User: How can a nanobody grip a mostly helical surface where acidic side chains lie among hydrophobic and basic ones? The target is the Spiroplasma UPF0122 protein SALLE_v1c06640.

Target: MTSNFEKNDHVIELFDIYKNFLTTKQKQYFEFYFFEDFSLQEIAEEHQISRAAVSDSIKNAIKLLEECEEKVKLLKITQSIRNILEEYKDDADNKIKELINKIEKEI

Starting nanobody: EVQLVESGGGLVQAGGSLRLFCAASGFSVSNYLIAWLRQAPGKRREWVALITITGGAYYADSVKDRFTISRDNAKNTVSLQMNSLKPEDTAIYFCARRISSDKLLWGQGTQVTVSS

Structure prediction before any mutation:
């Protein structure tokens, strides 16, 4: 079990939410590493830079994503709201079910 | 008990389509990143597609533009629409969710065989 996805799904969640705070290069290197399963060396060769520079870019991207979530907490809030909605789904009448569906579309 | 069950696999000719389903019980698919992975005989398991909590869809380069992942919260399922299938897509397909920092929950898998 060795894919970069399998180790790092939390970081992928944060990327999906906060990727627009990353530089174009940070975003590119992140995508090659986590979604395309390129090694750091392969990314470095493709972009004609050192392996250390690629590694630093990915580490800094992850750090920024984690700092964004610490301050904004959008992932945590979304999970909390969905847990609350789940408490009512089985017992809800049709109006409440419609409300739950509308809320789930926004979050 | 949390559980994932894959279905929808089968034998299909190259160029054909299949739709796989991942049914969850014991948890809501809307609260977790759900991934599809596949494993061909003698090969390492590789990721195929994933859908994030906030609805982002991401794909391995080998399946991009051919496969579509989607989530149905009402049915508590994630599906994988597979179009333009190739013999190299032949594999057992699993859906997965993380249950701890180093552990994934898997289904039993569903076999997809693409004949040339």
């Amino acid at each position: 079990m060795t894919s970069n996805f399998e180790k790092n799904d939390h970081v992928i969640e944060l990327f999906d939410i906060y990727k627009n705070f990353l530089t174009t290069k940070q975003k590119q290197y992140f995508e090659f590493y986590f979604f395309e399963d390129f090694s750091l060396q392969e990314i470095a060769e493709e972009h004609q830079i050192s392996r250390a520079a690629v590694s630093d870019s990915i580490k800094n991207a992850i750090k920024l994503l984690e700092e964004c979530e610490e301050k904004v907490k959008l992932l945590k809030i979304t999970q909390s709201i969905r847990n609350i909605l789940e408490e009512y789904k089985d017992d809800a009448d049709n109006k409440i079910k419609e409300l739950i569906n509308k809320i789930e579309k926004e979050i | 008990e949390v559980q994932l069950v894959e279905s929808g696999g089968g034998l299909v000719q190259a160029g054909g389509s299949l739709r796989l389903f991942c049914a969850a019980s014991g948890f809501s698919v809307s609260n977790y990143l759900i991934a599809w992975l596949r494993q061909a005989p003698g090969k390492r398991r590789e990721w195929v597609a994933l859908i994030t909590i906030t609805g982002g869809a991401y794909y391995a380069d080998s399946v991009k533009d051919r496969f579509t992942i989607s989530r149905d919260n009402a049915k508590n399922t994630v599906s994988l629409q597979m179009n333009s299938l190739k013999p190299e897509d032949t594999a057992i397909y699993f859906c997965a969710r993380r249950i701890s920092s180093d552990k994934l929950l898997w289904g039993q898998g569903t076999q997809v065989t693409v004949s040339s």

Model: It has to cover nonpolar patches without stranding the charges beside them. All structures and outcomes here are in silico predictions of binding, not measurements. Numbering is sequential along each chain, not an antibody scheme, and mutations are always the binder's.

User: What about T54R+S100G? In CDR2, T54 hydrogen-bonds to target D16 and touches I17; S100 in CDR3 has no stable contact.

Model: This candidate ranks far better and becomes the best design so far. R54 lies against target I17, L74 and T78 and hydrogen-bonds to T78, while G100 makes no lasting contact. Arginine's reach probably helps, though the pair cannot separate the two effects.

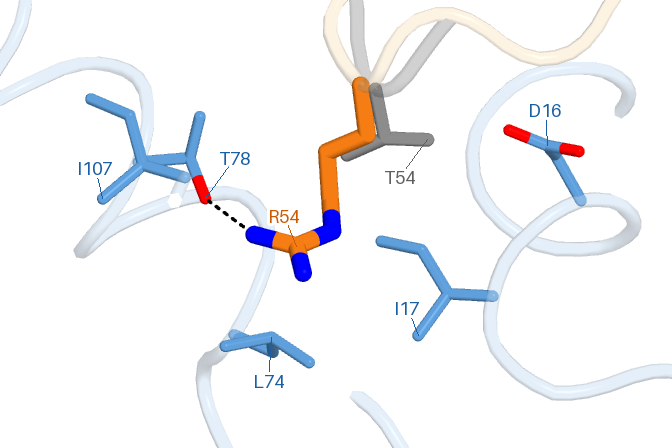
T54R near target D16, I17, L74 and T78, with the old side chain gray, the new orange and target residues blue. Each close-up shows one of several predicted models, with close polar atoms joined by dashes; the text follows the consensus of the predictions, so the two can differ.

User: And R54S+S101K? R54 spans target I17, L74 and T78; S101 in CDR3 has no regular partner.

Model: The modelled interface deteriorates sharply. S54 only grazes the target and K101 finds no partner. Losing the long arm is the likelier cause, although lysine may contribute.

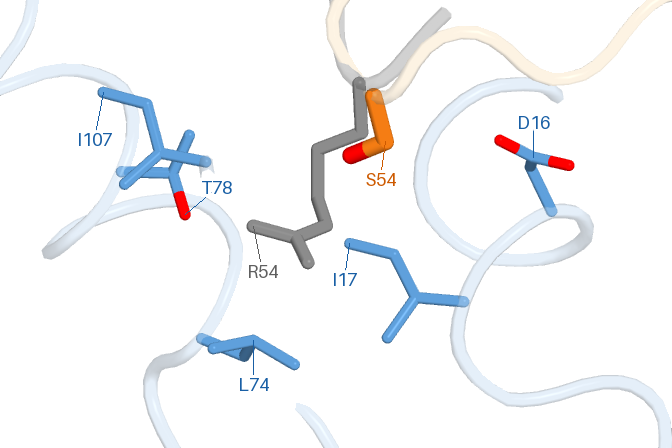
R54S near target I17, L74 and T78.

User: Does R54T alone, replacing that same arginine, change anything?

Model: It ranks worse. Threonine regains the bond to target D16 and touches I17, but misses L74 and T78. Since G100 stays, this isolates a benefit from arginine, which is kept.

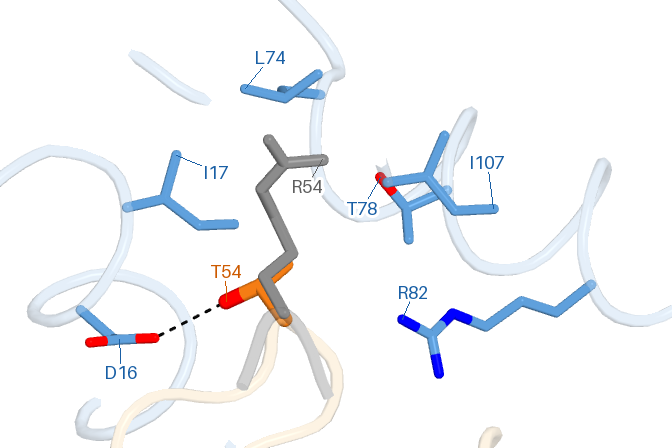
R54T near target D16, I17, L74 and T78.

User: Y58 in CDR2 rests on target F15, D16 and F35, hydrogen-bonding to D16 and K19. What does Y58N do?

Model: It underperforms in silico. N58 retains only target F35. Tyrosine presumably suits this mixed patch because its ring covers nonpolar surface while its hydroxyl reaches charged groups.

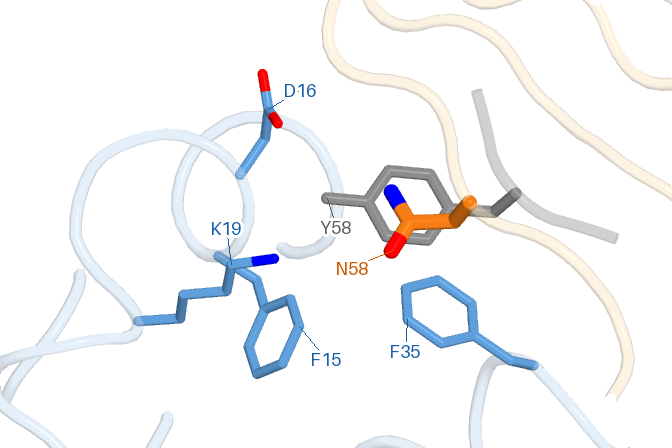
Y58N with target F15, D16, K19 and F35.

User: How about S101R, where the serine has no consistent contact?

Model: The modelled interface improves, making this the best design so far. R101 has no stable partner either, so contacts do not explain the gain. General attraction to the acidic surface is one possibility.

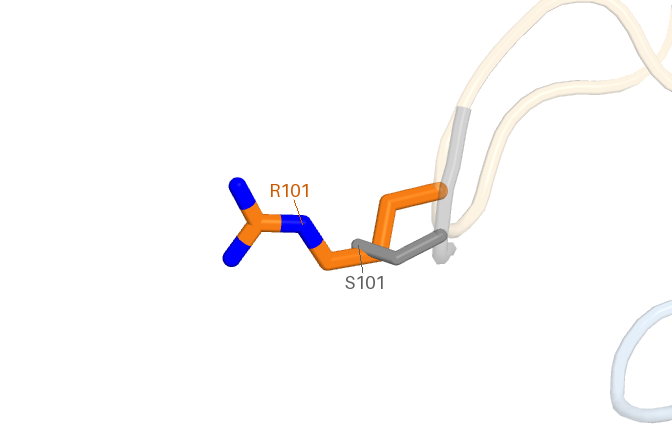
S101R, with no target residue close enough to draw.

User: S30 in CDR1 touches target R82 and bonds to it through the backbone. What happens with S30R?

Model: It is computed to be unfavorable. R30 keeps that bond and forms salt bridges with target E86 and E104, but approaches K89. Repulsion there, or the loss of binder Y58's contact with target F15, may outweigh the new pairs.

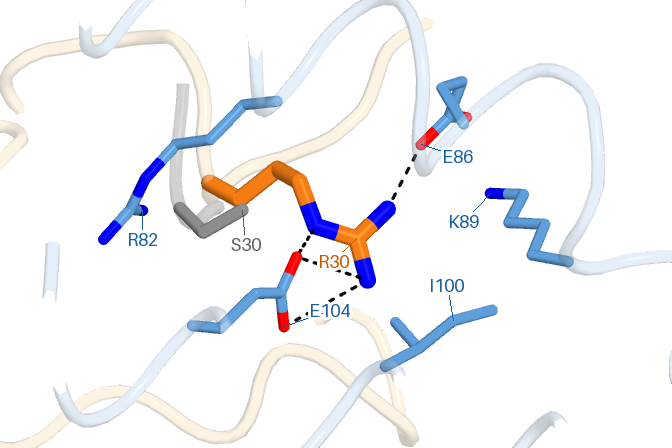
S30R among target R82, E86, K89 and E104.

User: Consider G56Y+R98K. G56 in CDR2 brushes target D16. R98 in CDR3 forms a salt bridge with target D9 and bonds to the backbone of F5 and E6.

Model: The candidate ranks far worse, and the nanobody sits differently. Y56 has no lasting contact, while K98 meets target D37, F38 and E42. Either mutation could have upset the original fit.

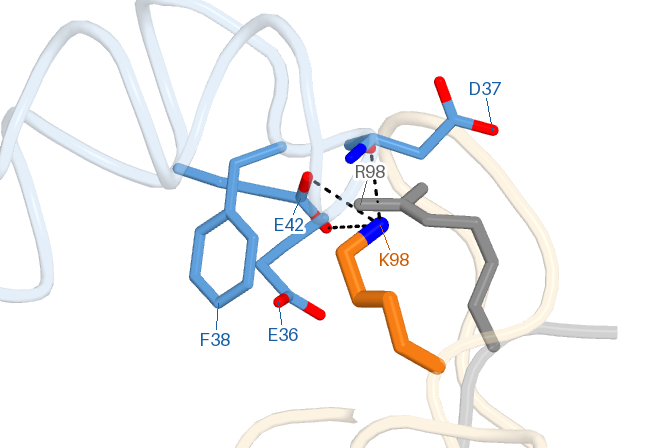
R98K near target D37, F38 and E42, with the old binder laid onto the new pose.

User: And L33R? This CDR1 leucine sits against target F5, D9 and I12.

Model: It underperforms badly in silico, with no reliable placement on the target. Despite the nearby acid, the spot probably needs nonpolar packing, and burying a charge against target I12 would be costly.

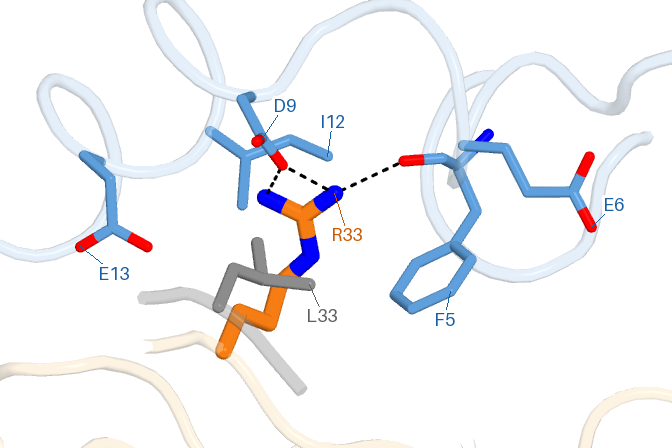
L33R near target F5, D9 and I12.

User: L104 in CDR3 leans on target E6. What comes of L104R?

Model: This ranks better and is now the best design so far. R104 has no persistent contact, but binder R101 now reaches target E6 and binder R98 touches target N8. The benefit seems indirect, perhaps from a resettled loop or added positive charge.

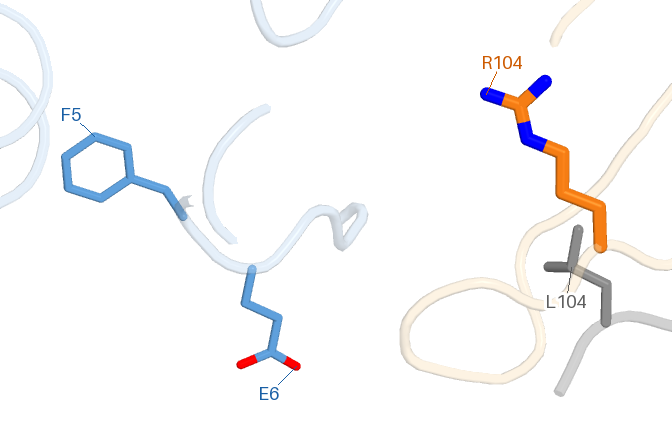
L104R near target F5 and E6.

User: How does R54T fare in this background, where R54 covers target I17, L74 and I107 and bonds to T78?

Model: It again ranks worse. T54 bonds to target D16 and, through backbone, to R82, but those links apparently cannot replace arginine's hydrophobic coverage.

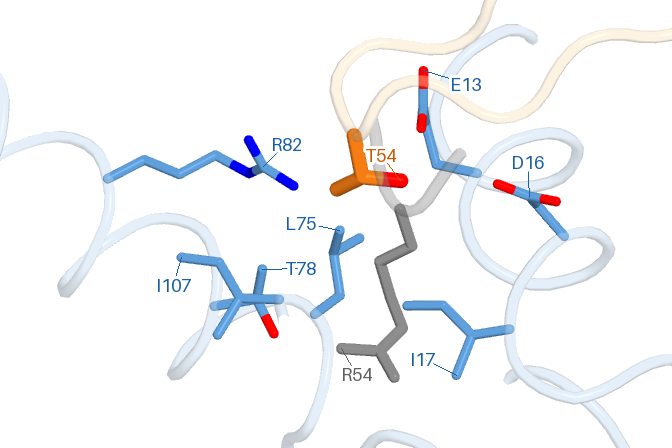
R54T near target D16, I17, T78, R82 and I107.

User: What of S30T+T52Q? S30 has its backbone bond to target R82; T52 in CDR2 fits against target E13 and D16, bonding to D16.

Model: The pair is computed to be strongly unfavorable, and no convincing arrangement emerges. Glutamine may be too long for threonine's niche, but branching at position 30 could also matter.

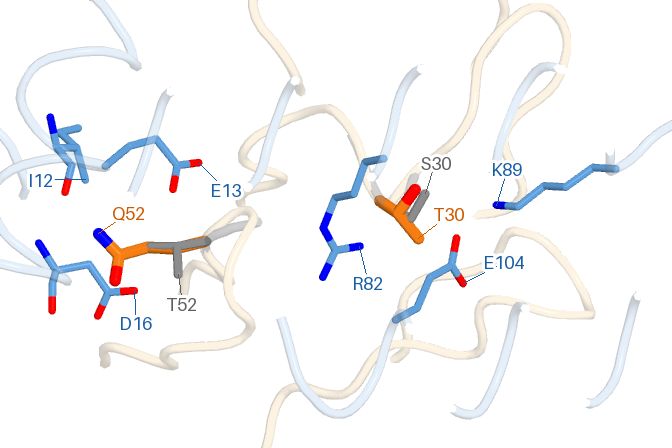
T52Q and S30T laid onto the earlier design's pose, near target E13, D16 and R82.

User: N31 in CDR1 only skims target R82, N83 and E86. What about N31R?

Model: The ranking is essentially unchanged, so N31 stays. R31 touches and hydrogen-bonds to target N83, while binder S30 and I53 lose their backbone bonds to target R82. Gains and losses may cancel.

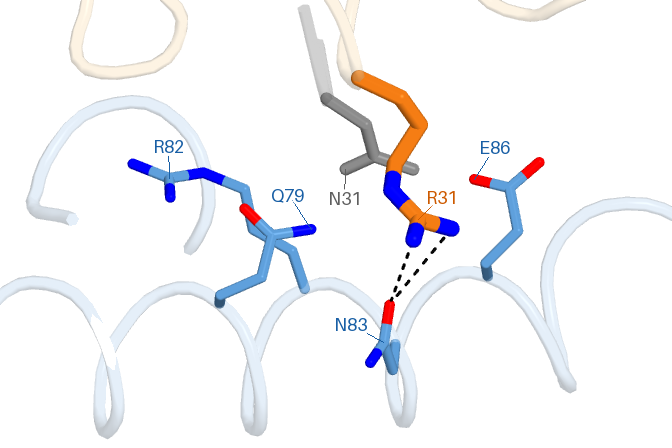
N31R near target R82, N83 and E86.

User: And S30N+L50Y? S30 bonds to target R82, and L50 in CDR2 nestles against target I12 and F35.

Model: The modelled interface deteriorates greatly. N30 adds hydrogen bonds to target R82 and E104, and Y50 keeps leucine's partners, so these contacts offer little explanation. Tyrosine might crowd the patch, but neither mutation is isolated.

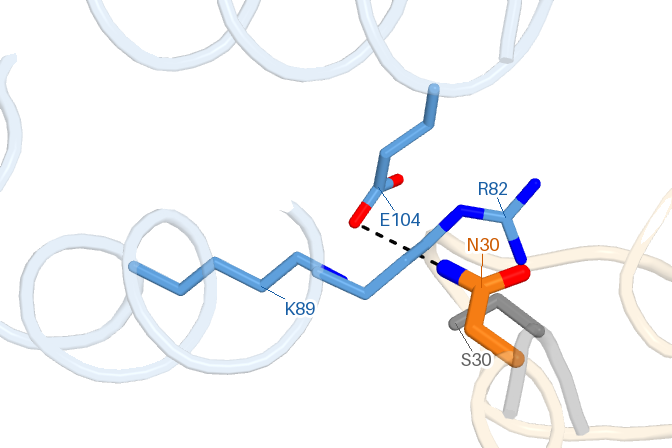
S30N near target R82, K89 and E104.

User: What does G56Y do alone, at the glycine that brushes target D16?

Model: It ranks far worse. Y56 presses on target D16, while binder I53 loses target L75 and binder R54 loses target L74 and T78. The loop may need glycine's small size or backbone freedom. This mutation could also account for the result with R98K.

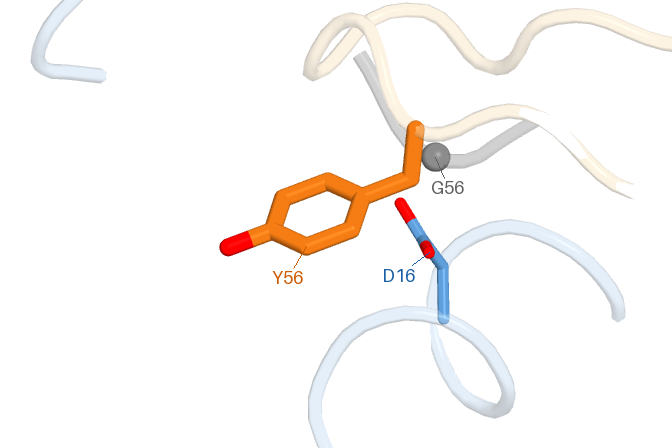
G56Y beside target D16.

User: R98 now lies along target K7, N8 and D9, with a salt bridge to D9. How does R98H compare?

Model: The two rank about level, and R98 remains. H98 touches target K7 and hydrogen-bonds to D9, as does the backbone of binder I99. Hydrogen bonds seem able to stand in for the salt bridge.

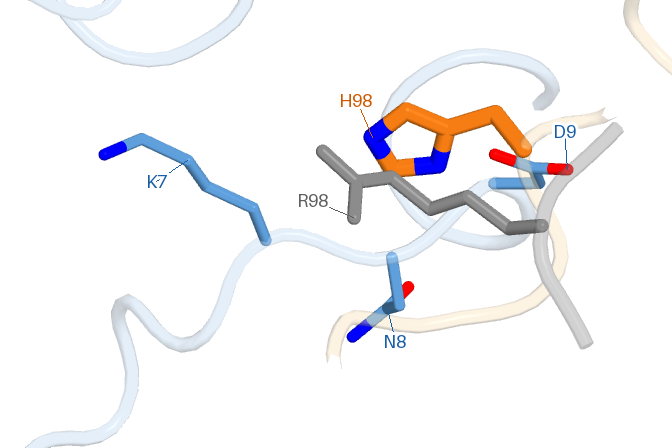
R98H with target K7, N8 and D9.

User: And R101N, given that R101 now forms a salt bridge with target E6?

Model: It makes little difference in silico, so R101 is retained. N101 hydrogen-bonds to target E6, suggesting that charge is not essential here. Binder I53 and R54 also lose the contacts they lost with G56Y, so those losses alone probably do not explain that result.

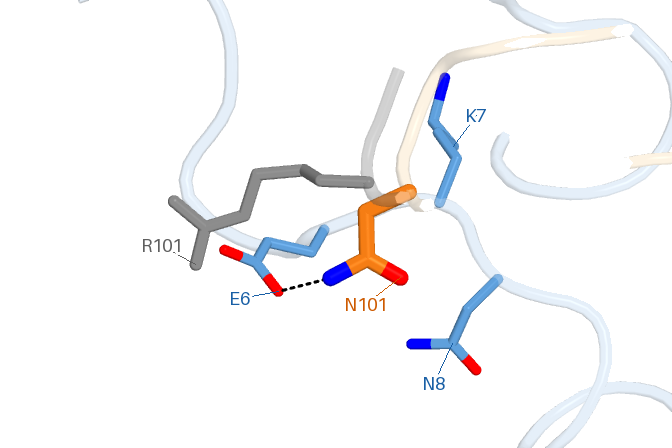
R101N near target E6, K7 and N8.

User: How about L33F+I53L? L33 touches target D9 and I12. I53 in CDR2 contacts target E13, L75 and Q79, with backbone bonds to E13 and R82.

Model: This is computed to be highly unfavorable, and the nanobody shifts. F33 keeps leucine's partners and adds target E13, but L53 retains only a contact with E13. Both replacements are hydrophobic, so shape probably matters at one or both positions.

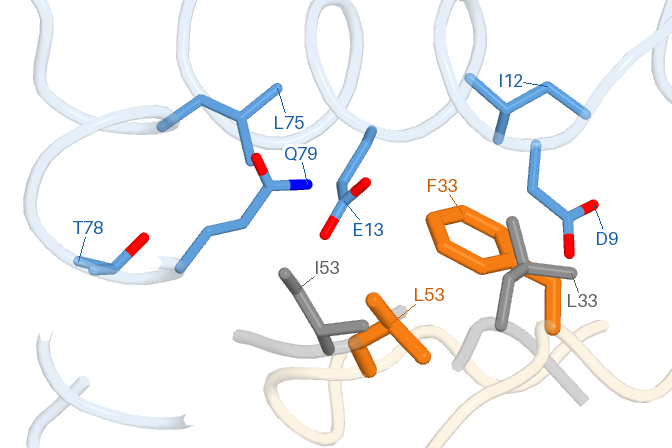
I53L and L33F near target D9, I12, E13, L75 and Q79.

User: What happens with L50Q+T52S? L50 covers target I12 and F35, and T52 meets target E13 and D16.

Model: The candidate heavily underperforms in silico and has no dependable docking position. Glutamine makes a hydrophobic contact polar, and serine removes a methyl group; either could weaken the packing.

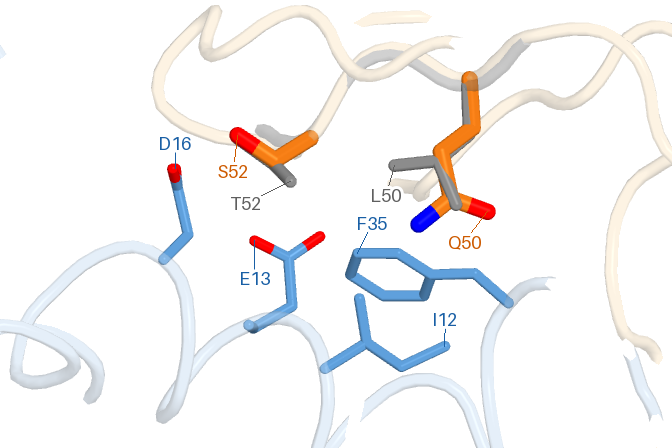
T52S and L50Q laid onto the earlier design's pose, near target I12, E13, D16 and F35.

User: And R54V, replacing the arginine on target I17, L74, T78 and I107?

Model: It ranks far worse. V54 makes only glancing contacts. Like serine and threonine, valine seems too short to span the patch, and it also lacks their hydroxyl.

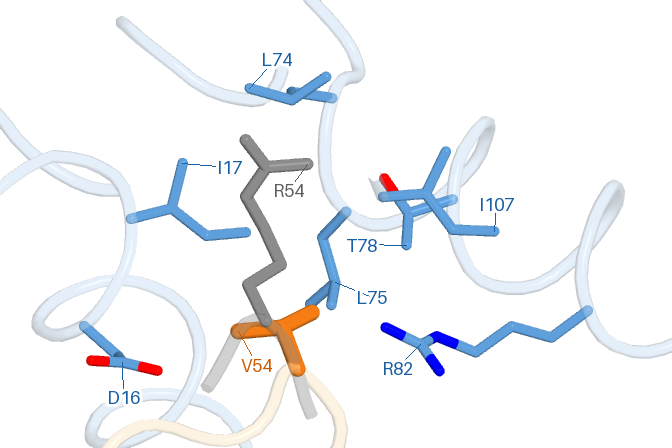
R54V near target I17, L74, T78 and I107.

User: Which design is best overall?

Model: The one carrying T54R+S100G+S101R+L104R. It ranks far better than the start, with a confidently predicted interface, although the contribution of S100G is never isolated.

Final nanobody: EVQLVESGGGLVQAGGSLRLFCAASGFSVSNYLIAWLRQAPGKRREWVALITIRGGAYYADSVKDRFTISRDNAKNTVSLQMNSLKPEDTAIYFCARRIGRDKRLWGQGTQVTVSS

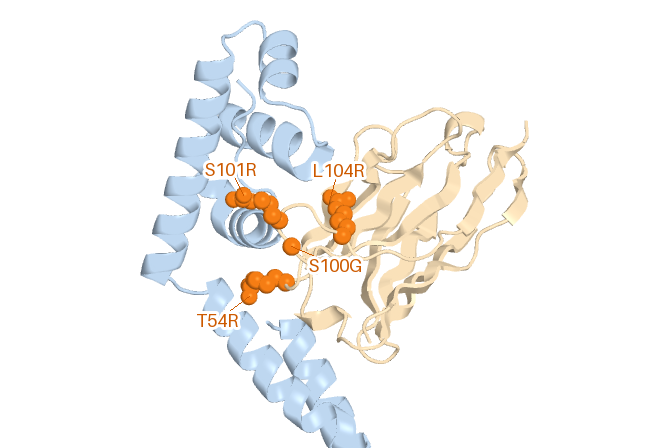
The final complex, with the target pale blue, the binder pale orange and side chains that differ from the start as orange spheres.

User: What does this target want from a binder?

Model: The predictions favor an interface built around CDR2. Binder position 54 wants a long side chain with a polar tip, like arginine, reaching target I17, L74, T78 and I107. Position 58 does better with tyrosine than asparagine against target F15, D16, K19 and F35, and 56 is best left as glycine. Binder L33 and L50 supply nonpolar cover for target I12, with T52 and I53 fitting around target E13, though the evidence for 50, 52 and 53 comes only from paired mutations.

CDR3 is more tolerant. Arginine is favored over the starting residues at 101 and 104, yet histidine at 98 and asparagine at 101 serve about as well as arginine in meeting target D9 and E6.

The predictions argue against a short side chain at 54, a bulky ring at 56, and arginine at 33 or 30. Extra salt bridges or hydrogen bonds do not by themselves promise stronger predicted binding.